# Editing a nanobody against a carboxymuconolactone decarboxylase-like protein

The target was a carboxymuconolactone decarboxylase-like domain-containing protein from Actinomycetes.

Target sequence, possibly a single domain: MTPITSRKELAAAYQRIFAVVPPSLEVKESTYDNQGMGDVIDAIENTRMAVLEAGPMTPREVQLVQLGMCAVMAYDAGAGLHANAAIAHGATEADLLQVTQIAWVTAGAVGFNTAFTAVKNATK

Starting nanobody, numbered sequentially along the chain: EVQLQASGGGLVQPGGSLRLSCAASGIIDDFFARSWYRQAPGKQREVVATIINRGVQLYQDSVEGRFTISRDMAKNTVYLQMNSLKPEDTAVYFCNAFDEEPDGKVYWGQGTQVTVSS

The two are predicted to dock like this:
């Protein structure tokens, strides 16, 4: 696995994996780079990319898992991002609705509501 | 509520050039990531170019060096300058915008047809 060594390479990895590059990524990078703290960003993001890309799950499966985890955490922005990323990697509306049901039986109404809102926004 | 409209497509000979425009209406700022996608008949939609709020530009390998993405903040418009066009570039071209907060929304425009044929 080749380490990410530039901010452009990192943005390209985000586009490949999530089908978007969140504007907050660039803000985070510049903020810490300006303080000489960019090495920690590099370490975290290289670990993220290794975990998300080097395993046996397809990109679609990875994004569905992350959608479910964000739903359980009630993390709306992440749930939205991962719902859209899953669609970009071939997830169907039925796949996404099953994730809302999984979130419901696992984490109750909080998990369901977060996942359902993300899915409805992404499939409009 | 963001609405996007892609325009500027057309029929062009191989080696020719086109400039696509993606005008946005509604509240949009440099916190939205903007991308061009294309979809050829029978194929999946694929990203062509992305511009991020600080001016970082990403390109699909097959178009790098030939296509240039840019934006005009005052006009809320993103452009795709396409040079040295090939028949393989024939597709419907779409633009999108990603609004990260609060709930990670992606907005899609209707596409514009680009046809490159001899």

All structures and binding effects described here were computed, and none was measured.

Step 1. The edits N53E and P102R were made to the starting nanobody, which served as the first reference. In CDR2, Asn53 only grazed the target's Pro23 and Glu26, while Pro102 in CDR3 shared a backbone-to-backbone hydrogen bond with target Ala77. The variant was predicted to bind more weakly and was dropped. It had no reliable pose from which to read new contacts. A glutamate may have been repelled by target Glu26, or CDR3 may have missed the stiffness of its proline.

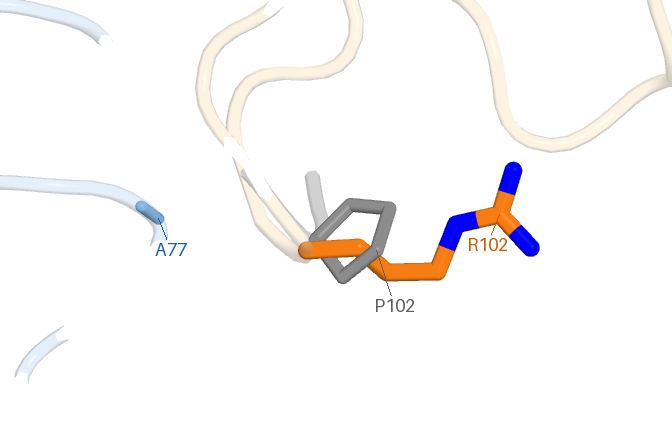
The binder's P102R edit beside target Ala77, with the old side chain in gray, the new one in orange and the target in blue. Dashes in these pictures mark polar contacts in a single prediction; the discussion ignores those that don't recur across predictions.

Step 2. N53T was paired with E100D. Whereas Asn53 lay at the margin of the interface, Glu100 in CDR3 rested against the target's Pro22, Pro23 and Ser24 and hydrogen-bonded to both the backbone and side chain of that serine. Predicted binding was far weaker, so the reference stood. The variant's placement was uncertain. Aspartate keeps the charge but is a methylene shorter, and it may have covered the prolines less well, although the threonine could also have contributed.

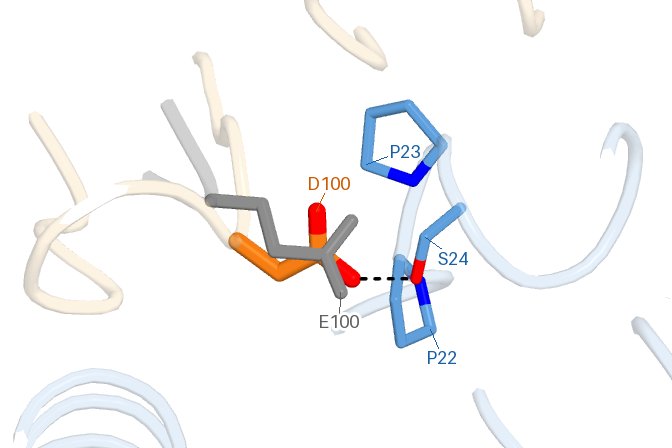
E100D on the binder, with target Pro22, Pro23 and Ser24.

Step 3. T50I and D103G each replaced a polar side chain. Thr50 in CDR2 had hydrogen-bonded to target Gln15, and Asp103 in CDR3 to target Asn121. This design was predicted to bind more weakly than the reference and was set aside. No dependable model of the complex emerged. Isoleucine has no hydroxyl to offer the glutamine, and glycine could have loosened CDR3, but the two effects could not be separated.

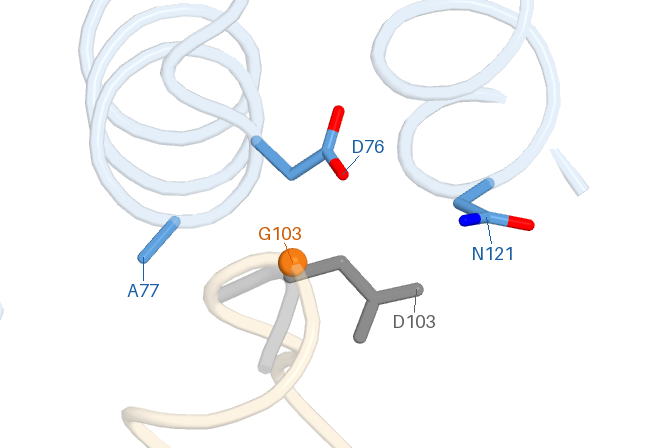
The binder's D103G edit near target Asp76, Ala77 and Asn121.

Step 4. Next came N53Q and D103P, altering the binder's light contact with target Pro23 and Glu26 and its hydrogen bond to target Asn121. The pair was expected to bind much more weakly, and neither edit was kept. With the pose unresolved, contacts offered no explanation. Proline restricts the backbone and removes an amide hydrogen, so a second one directly after binder Pro102 might have distorted the loop.

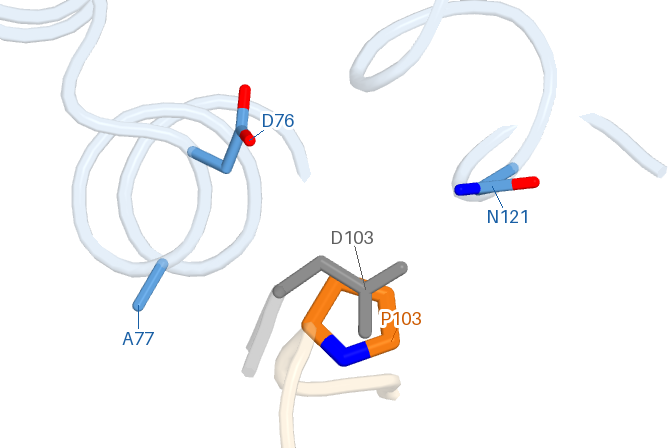
D103P on the binder, shown with target Asp76, Ala77 and Asn121.

Step 5. D103P was tried again, now with G104N. Next to Asp103 and its bond to target Asn121, binder Gly104 had made a backbone hydrogen bond to target Asn84. The prediction was for far weaker binding, leaving the reference unchanged. The new contacts could not be established. Glycine permits tight turns and close approaches, and replacing it while stiffening its neighbour may have left CDR3 unable to follow the target's surface.

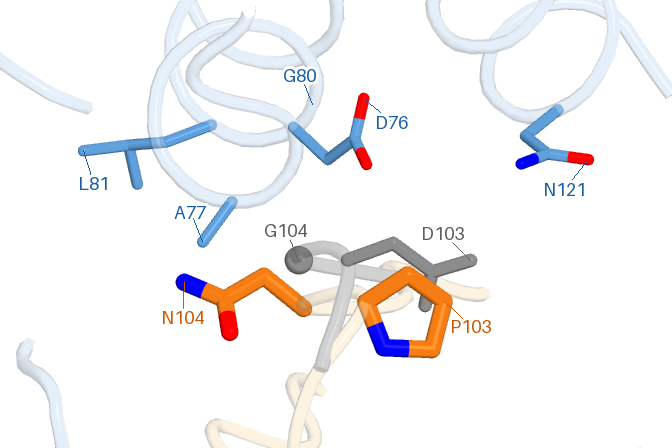
The binder edits G104N and D103P among target Asp76, Ala77, Gly80, Leu81 and Asn121.

Step 6. F32Y in CDR1 was combined with R54S in CDR2. Phe32 had only brushed target Pro23, and Arg54 had lain against target Glu26, hydrogen-bonding to it through the binder's backbone. The variant was predicted to bind more tightly and became the reference, carrying both edits forward. Tyr32 now sat against target Pro23, while Ser54 kept the backbone bond to target Glu26 and added one from its side chain. Elsewhere, binder Thr50 settled against target Gln15, and binder Val56 against target Lys8. Despite its charge, the arginine had shown no salt bridge to the glutamate, so a short hydroxyl may have been the better-placed partner. The tyrosine's closer packing could equally have supplied the gain.

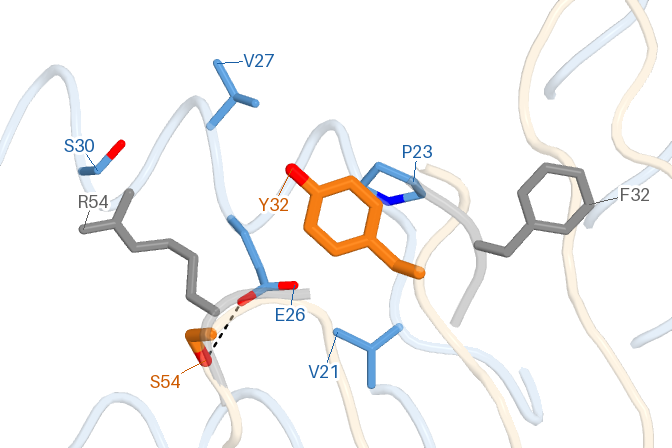
R54S and F32Y on the binder, with target Val21, Pro23, Glu26, Val27 and Ser30.

Step 7. A33L and E100D were introduced into the new reference. Ala33 in CDR1 scarcely reached target Val20 and Val21, while Glu100 covered target Pro22 through Ser24 and hydrogen-bonded to the serine. Binding was computed to be far weaker, and the edits were discarded. Asp100 kept the serine bonds but no longer lay against the prolines, and Leu33 found no lasting contact. Binder Arg34 engaged target Val21 and Pro23 and formed a salt bridge with target Glu26. Meanwhile the binder lost Thr50's packing on target Gln15, Ser54's side-chain bond to target Glu26 and Asp103's bond to target Asn121. The interface seemed to have rearranged, with the new salt bridge unable to repay the losses.

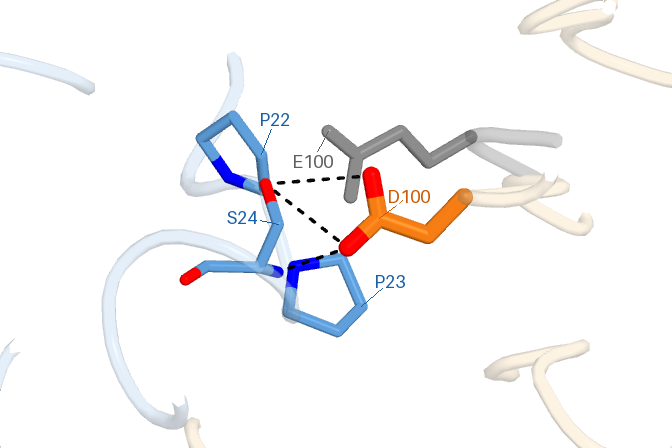
The binder's E100D edit beside target Pro22, Pro23 and Ser24.

Step 8. F98M and V106I changed two hydrophobic residues of CDR3. Phe98 had nestled among target Val20, Pro22, Pro23 and Leu81, and Val106 had leaned on target Asn84. The result was predicted to bind much more weakly and went no further. It could not be placed on the target with confidence. Proline rings pack well against aromatic faces, which a flexible methionine cannot provide, though the bulkier isoleucine may have played a part.

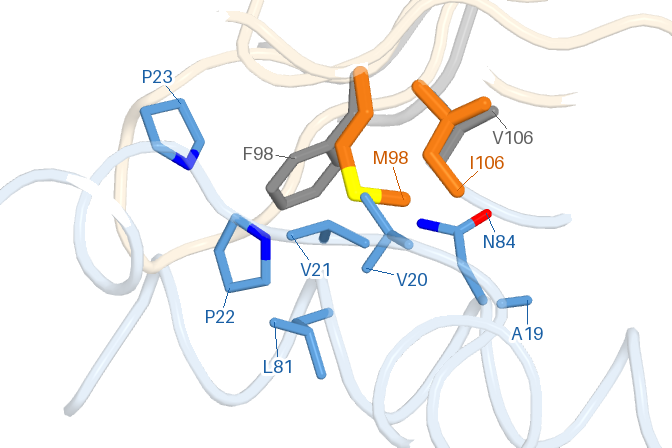
Binder edits F98M and V106I, overlaid on the reference pose, with target Ala19 through Pro23, Leu81 and Asn84.

Step 9. S54G and G104S removed a serine from one binder loop and added one to another. Ser54 had held target Glu26 through both backbone and side chain, and the backbone of Gly104 had bonded to target Asn84. Far weaker binding was predicted, so the reference remained. The pose was too doubtful to interpret. Losing the hydroxyl at position 54 was one plausible cost, and adding a side chain where CDR3 ran close to the target was another.

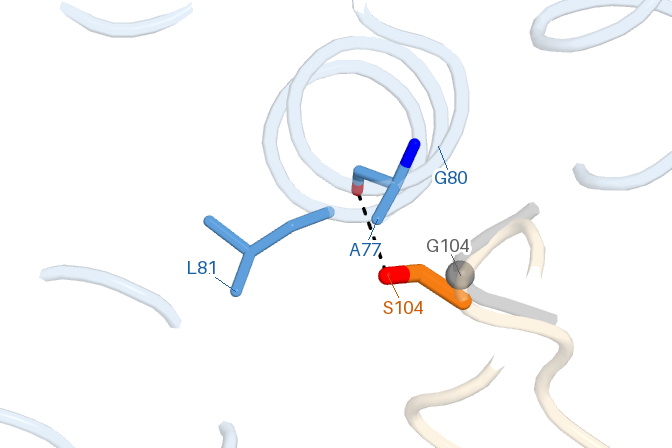
G104S on the binder, near target Ala77, Gly80 and Leu81.

Step 10. I52L was made together with G104N. Ile52 in CDR2 had rested on target Val21 and Glu26, and Gly104 had supplied the backbone bond to target Asn84. This variant was predicted to bind far more weakly and was not retained. Leu52 kept the same partners, whereas Asn104 bonded instead to the backbone of target Ala77 and pressed against target Leu81. Those target residues lost their contacts with binder Pro102 and Phe98 respectively, and binder Asp103 let go of target Asn121. The asparagine appeared to have made room by displacing its neighbours, although an effect of the leucine could not be excluded.

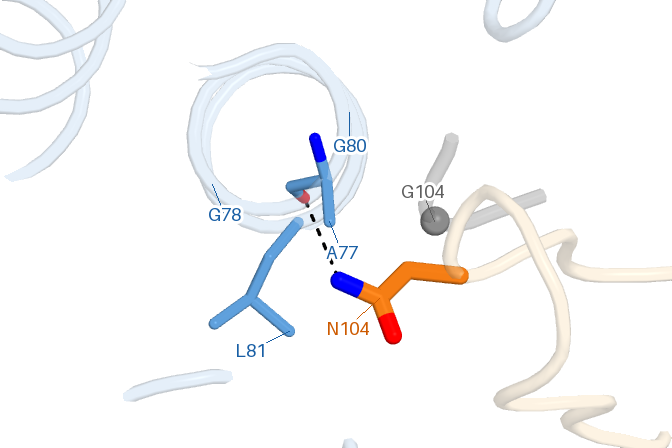
The binder's G104N edit with target Ala77, Gly78, Gly80 and Leu81.

Step 11. N53D came with S54R, which restored the original arginine. In the reference, Asn53 and Ser54 both made backbone hydrogen bonds to target Glu26, and the serine's hydroxyl bonded to it as well. Modelled binding was much weaker, and both edits were dropped. No trustworthy pose was found. An aspartate would have brought negative charge close to the glutamate just as the hydroxyl was removed, and either change could have unsettled CDR2.

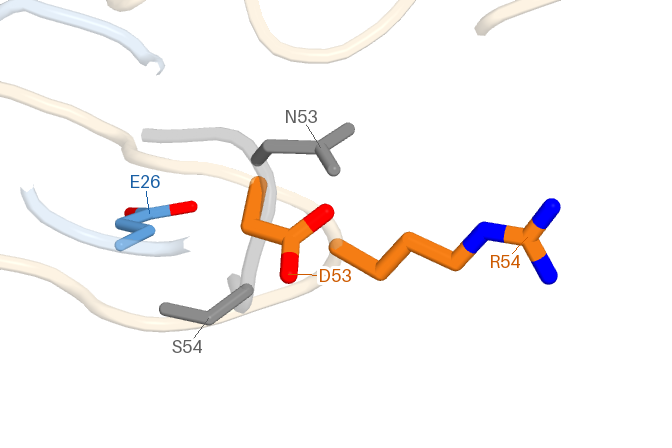
N53D and S54R on the binder, beside target Glu26.

Step 12. S54Y and E100T replaced the binder serine that bonded to target Glu26 and the glutamate that spanned target Pro22, Pro23 and Ser24. The design was expected to bind far more weakly, so the reference stayed. Its contacts remained uncertain. Threonine is short and neutral and probably could not reproduce the glutamate's reach, while a rigid tyrosine ring would have carried the hydroxyl at position 54 well beyond its former place.

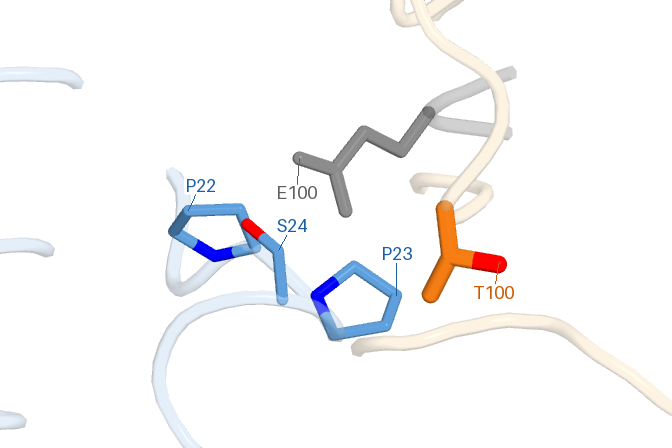
The binder's E100T edit, superimposed on the reference pose, with target Pro22, Pro23 and Ser24.

Step 13. F98V and E100L altered two binder residues that shared target Pro22 and Pro23. Phe98 had also touched target Val20 and Leu81, and Glu100 had hydrogen-bonded to target Ser24. Together the edits gave much weaker predicted binding, and neither was carried on. The model settled on no clear arrangement. Valine offers less surface than a phenyl ring and leucine's side chain cannot hydrogen-bond, which suggested that hydrophobicity alone was not enough for this patch.

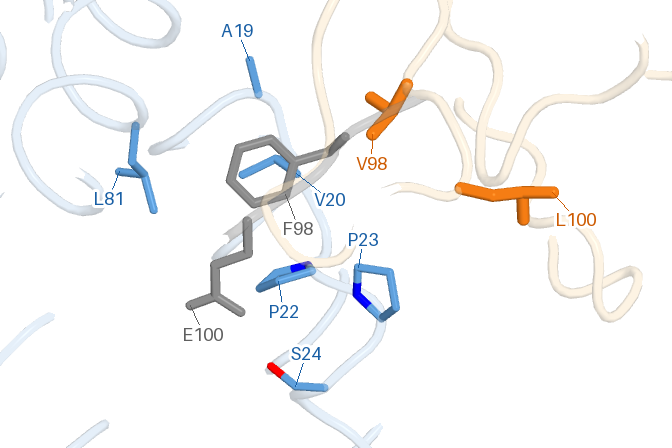
F98V and E100L on the binder, with target Val20, Pro22, Pro23, Ser24 and Leu81.

Step 14. S35H was combined with S54Y. Ser35 in CDR1 had made only glancing contact with target Gln15, while Ser54 had hydrogen-bonded to target Glu26. The nanobody was predicted to bind far more weakly, and the reference was kept. Without a credible pose, the cause stayed open. Histidine may have crowded the nanobody's binding face, or tyrosine may have fitted poorly beside the glutamate.

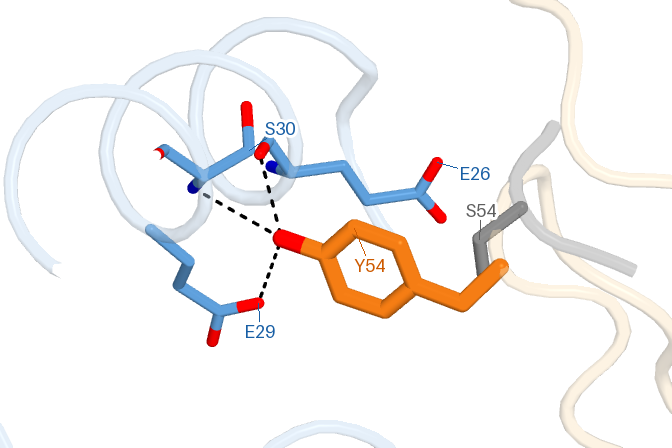
The binder's S54Y edit near target Glu26, Glu29 and Ser30.

Step 15. The edits here were L58F and E100P. Leu58 in CDR2 had lain along a target helix, touching Lys8, Ala11, Ala12 and Gln15, and Glu100 had held target Pro22 through Ser24. Computed binding was far weaker, and the variant was abandoned. Its position on the target was poorly defined. Proline could not have replaced the glutamate's hydrogen bonds and might have bent CDR3, while phenylalanine may have been too large to sit flush against the helix.

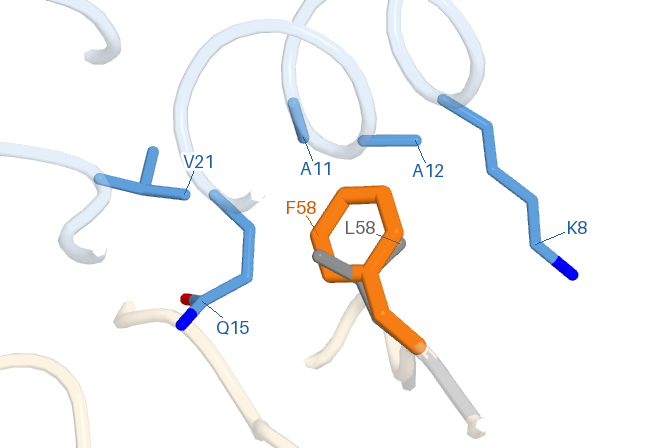
L58F on the binder, laid over the reference pose, with target Lys8, Ala11, Ala12, Gln15 and Val21.

Step 16. F98Y and D103Y put two tyrosines into CDR3. Phe98 had contacted target Val20, Pro22, Pro23 and Leu81, and Asp103 had hydrogen-bonded to target Asn121. This design was predicted to bind more tightly, and it became the reference with both edits retained. Tyr98 stayed against the valine and both prolines but no longer touched target Leu81. Tyr103 gave up the asparagine bond and lay against target Asp76 and Thr117. Position 103 may have benefited from more packing surface and from shedding a negative charge near target Asp76, while position 98 remained aromatic. Neither edit was tested alone, so the gain belonged to the pair.

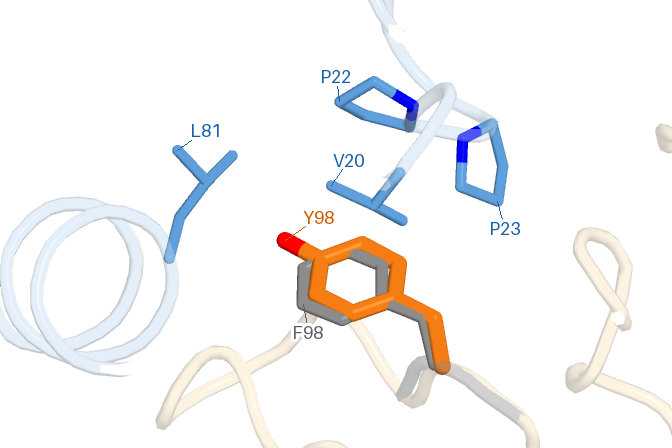
The binder's F98Y edit with target Val20, Pro22, Pro23 and Leu81.

Step 17. E100D and G104N were applied to this reference, in which Glu100 still covered target Pro22 and Pro23 and bonded to target Ser24, and Gly104 still bonded to target Asn84. The variant was predicted to bind much more weakly and was rejected. It gave no reliable view of the new contacts. The lost proline packing of step 7 and the CDR3 displacement of step 10 could both have recurred.

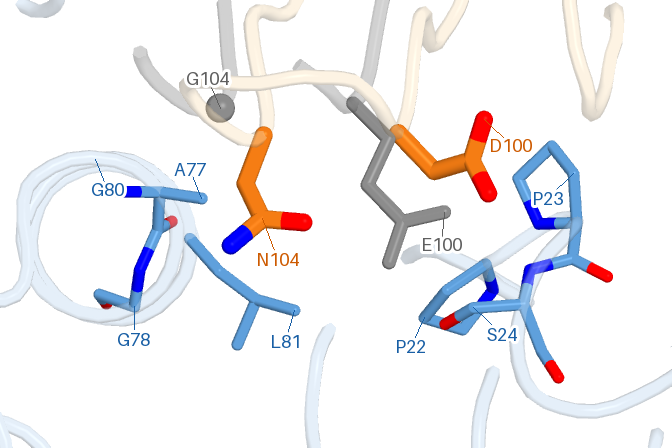
Binder edits E100D and G104N, overlaid on the reference pose, with target Pro22 through Ser24, Ala77, Gly78, Gly80 and Leu81.

The best design overall came from step 16 and carried F32Y, R54S, F98Y and D103Y. It was predicted to bind far more tightly than the starting nanobody, with moderate confidence in the modelled interface.

Final sequence: EVQLQASGGGLVQPGGSLRLSCAASGIIDDFYARSWYRQAPGKQREVVATIINSGVQLYQDSVEGRFTISRDMAKNTVYLQMNSLKPEDTAVYFCNAYDEEPYGKVYWGQGTQVTVSS

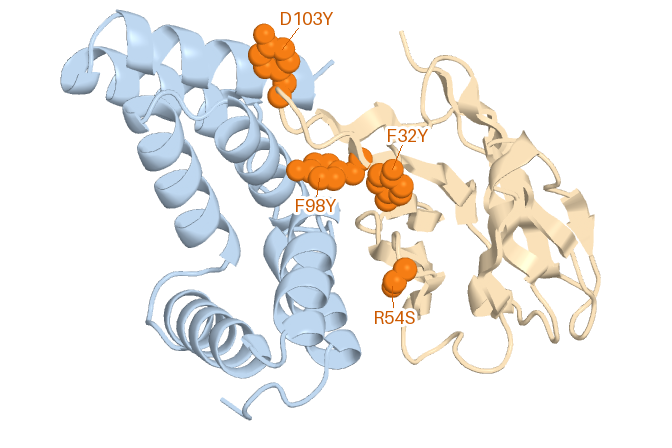
The whole final complex, with the target in pale blue, the binder in pale orange and the side chains that differ from the start as orange spheres.

Against the target stretch from Val20 to Ser24, the predictions favored an aromatic ring at binder position 98 and a glutamate at 100, long enough to cover the prolines while bonding to the serine. Around target Glu26 they favored the binder's Ile52 for packing, a neutral Asn53 and a small hydrogen-bond donor at 54, the last introduced together with Tyr32. The target helix from Lys8 to Gln15 was held by the hydroxyls of binder Tyr37 and Thr50 and the aliphatic side chains of Val56 and Leu58. Further along CDR3, the preferred arrangement had Pro102 and Gly104 making backbone bonds to target Ala77 and Asn84, Tyr103 against target Asp76 and Thr117, and Lys105 and Val106 against target Asn121 and Asn84.

The predictions disfavored designs that replaced binder Glu100, removed the ring at 98, added a side chain at 104, put an acid at 53 or a tyrosine at 54, or changed the pattern of prolines and glycines in CDR3. Because every edit came with a partner, these cautions were best supported at positions 100 and 104, where weaker predicted binding recurred across several different pairings.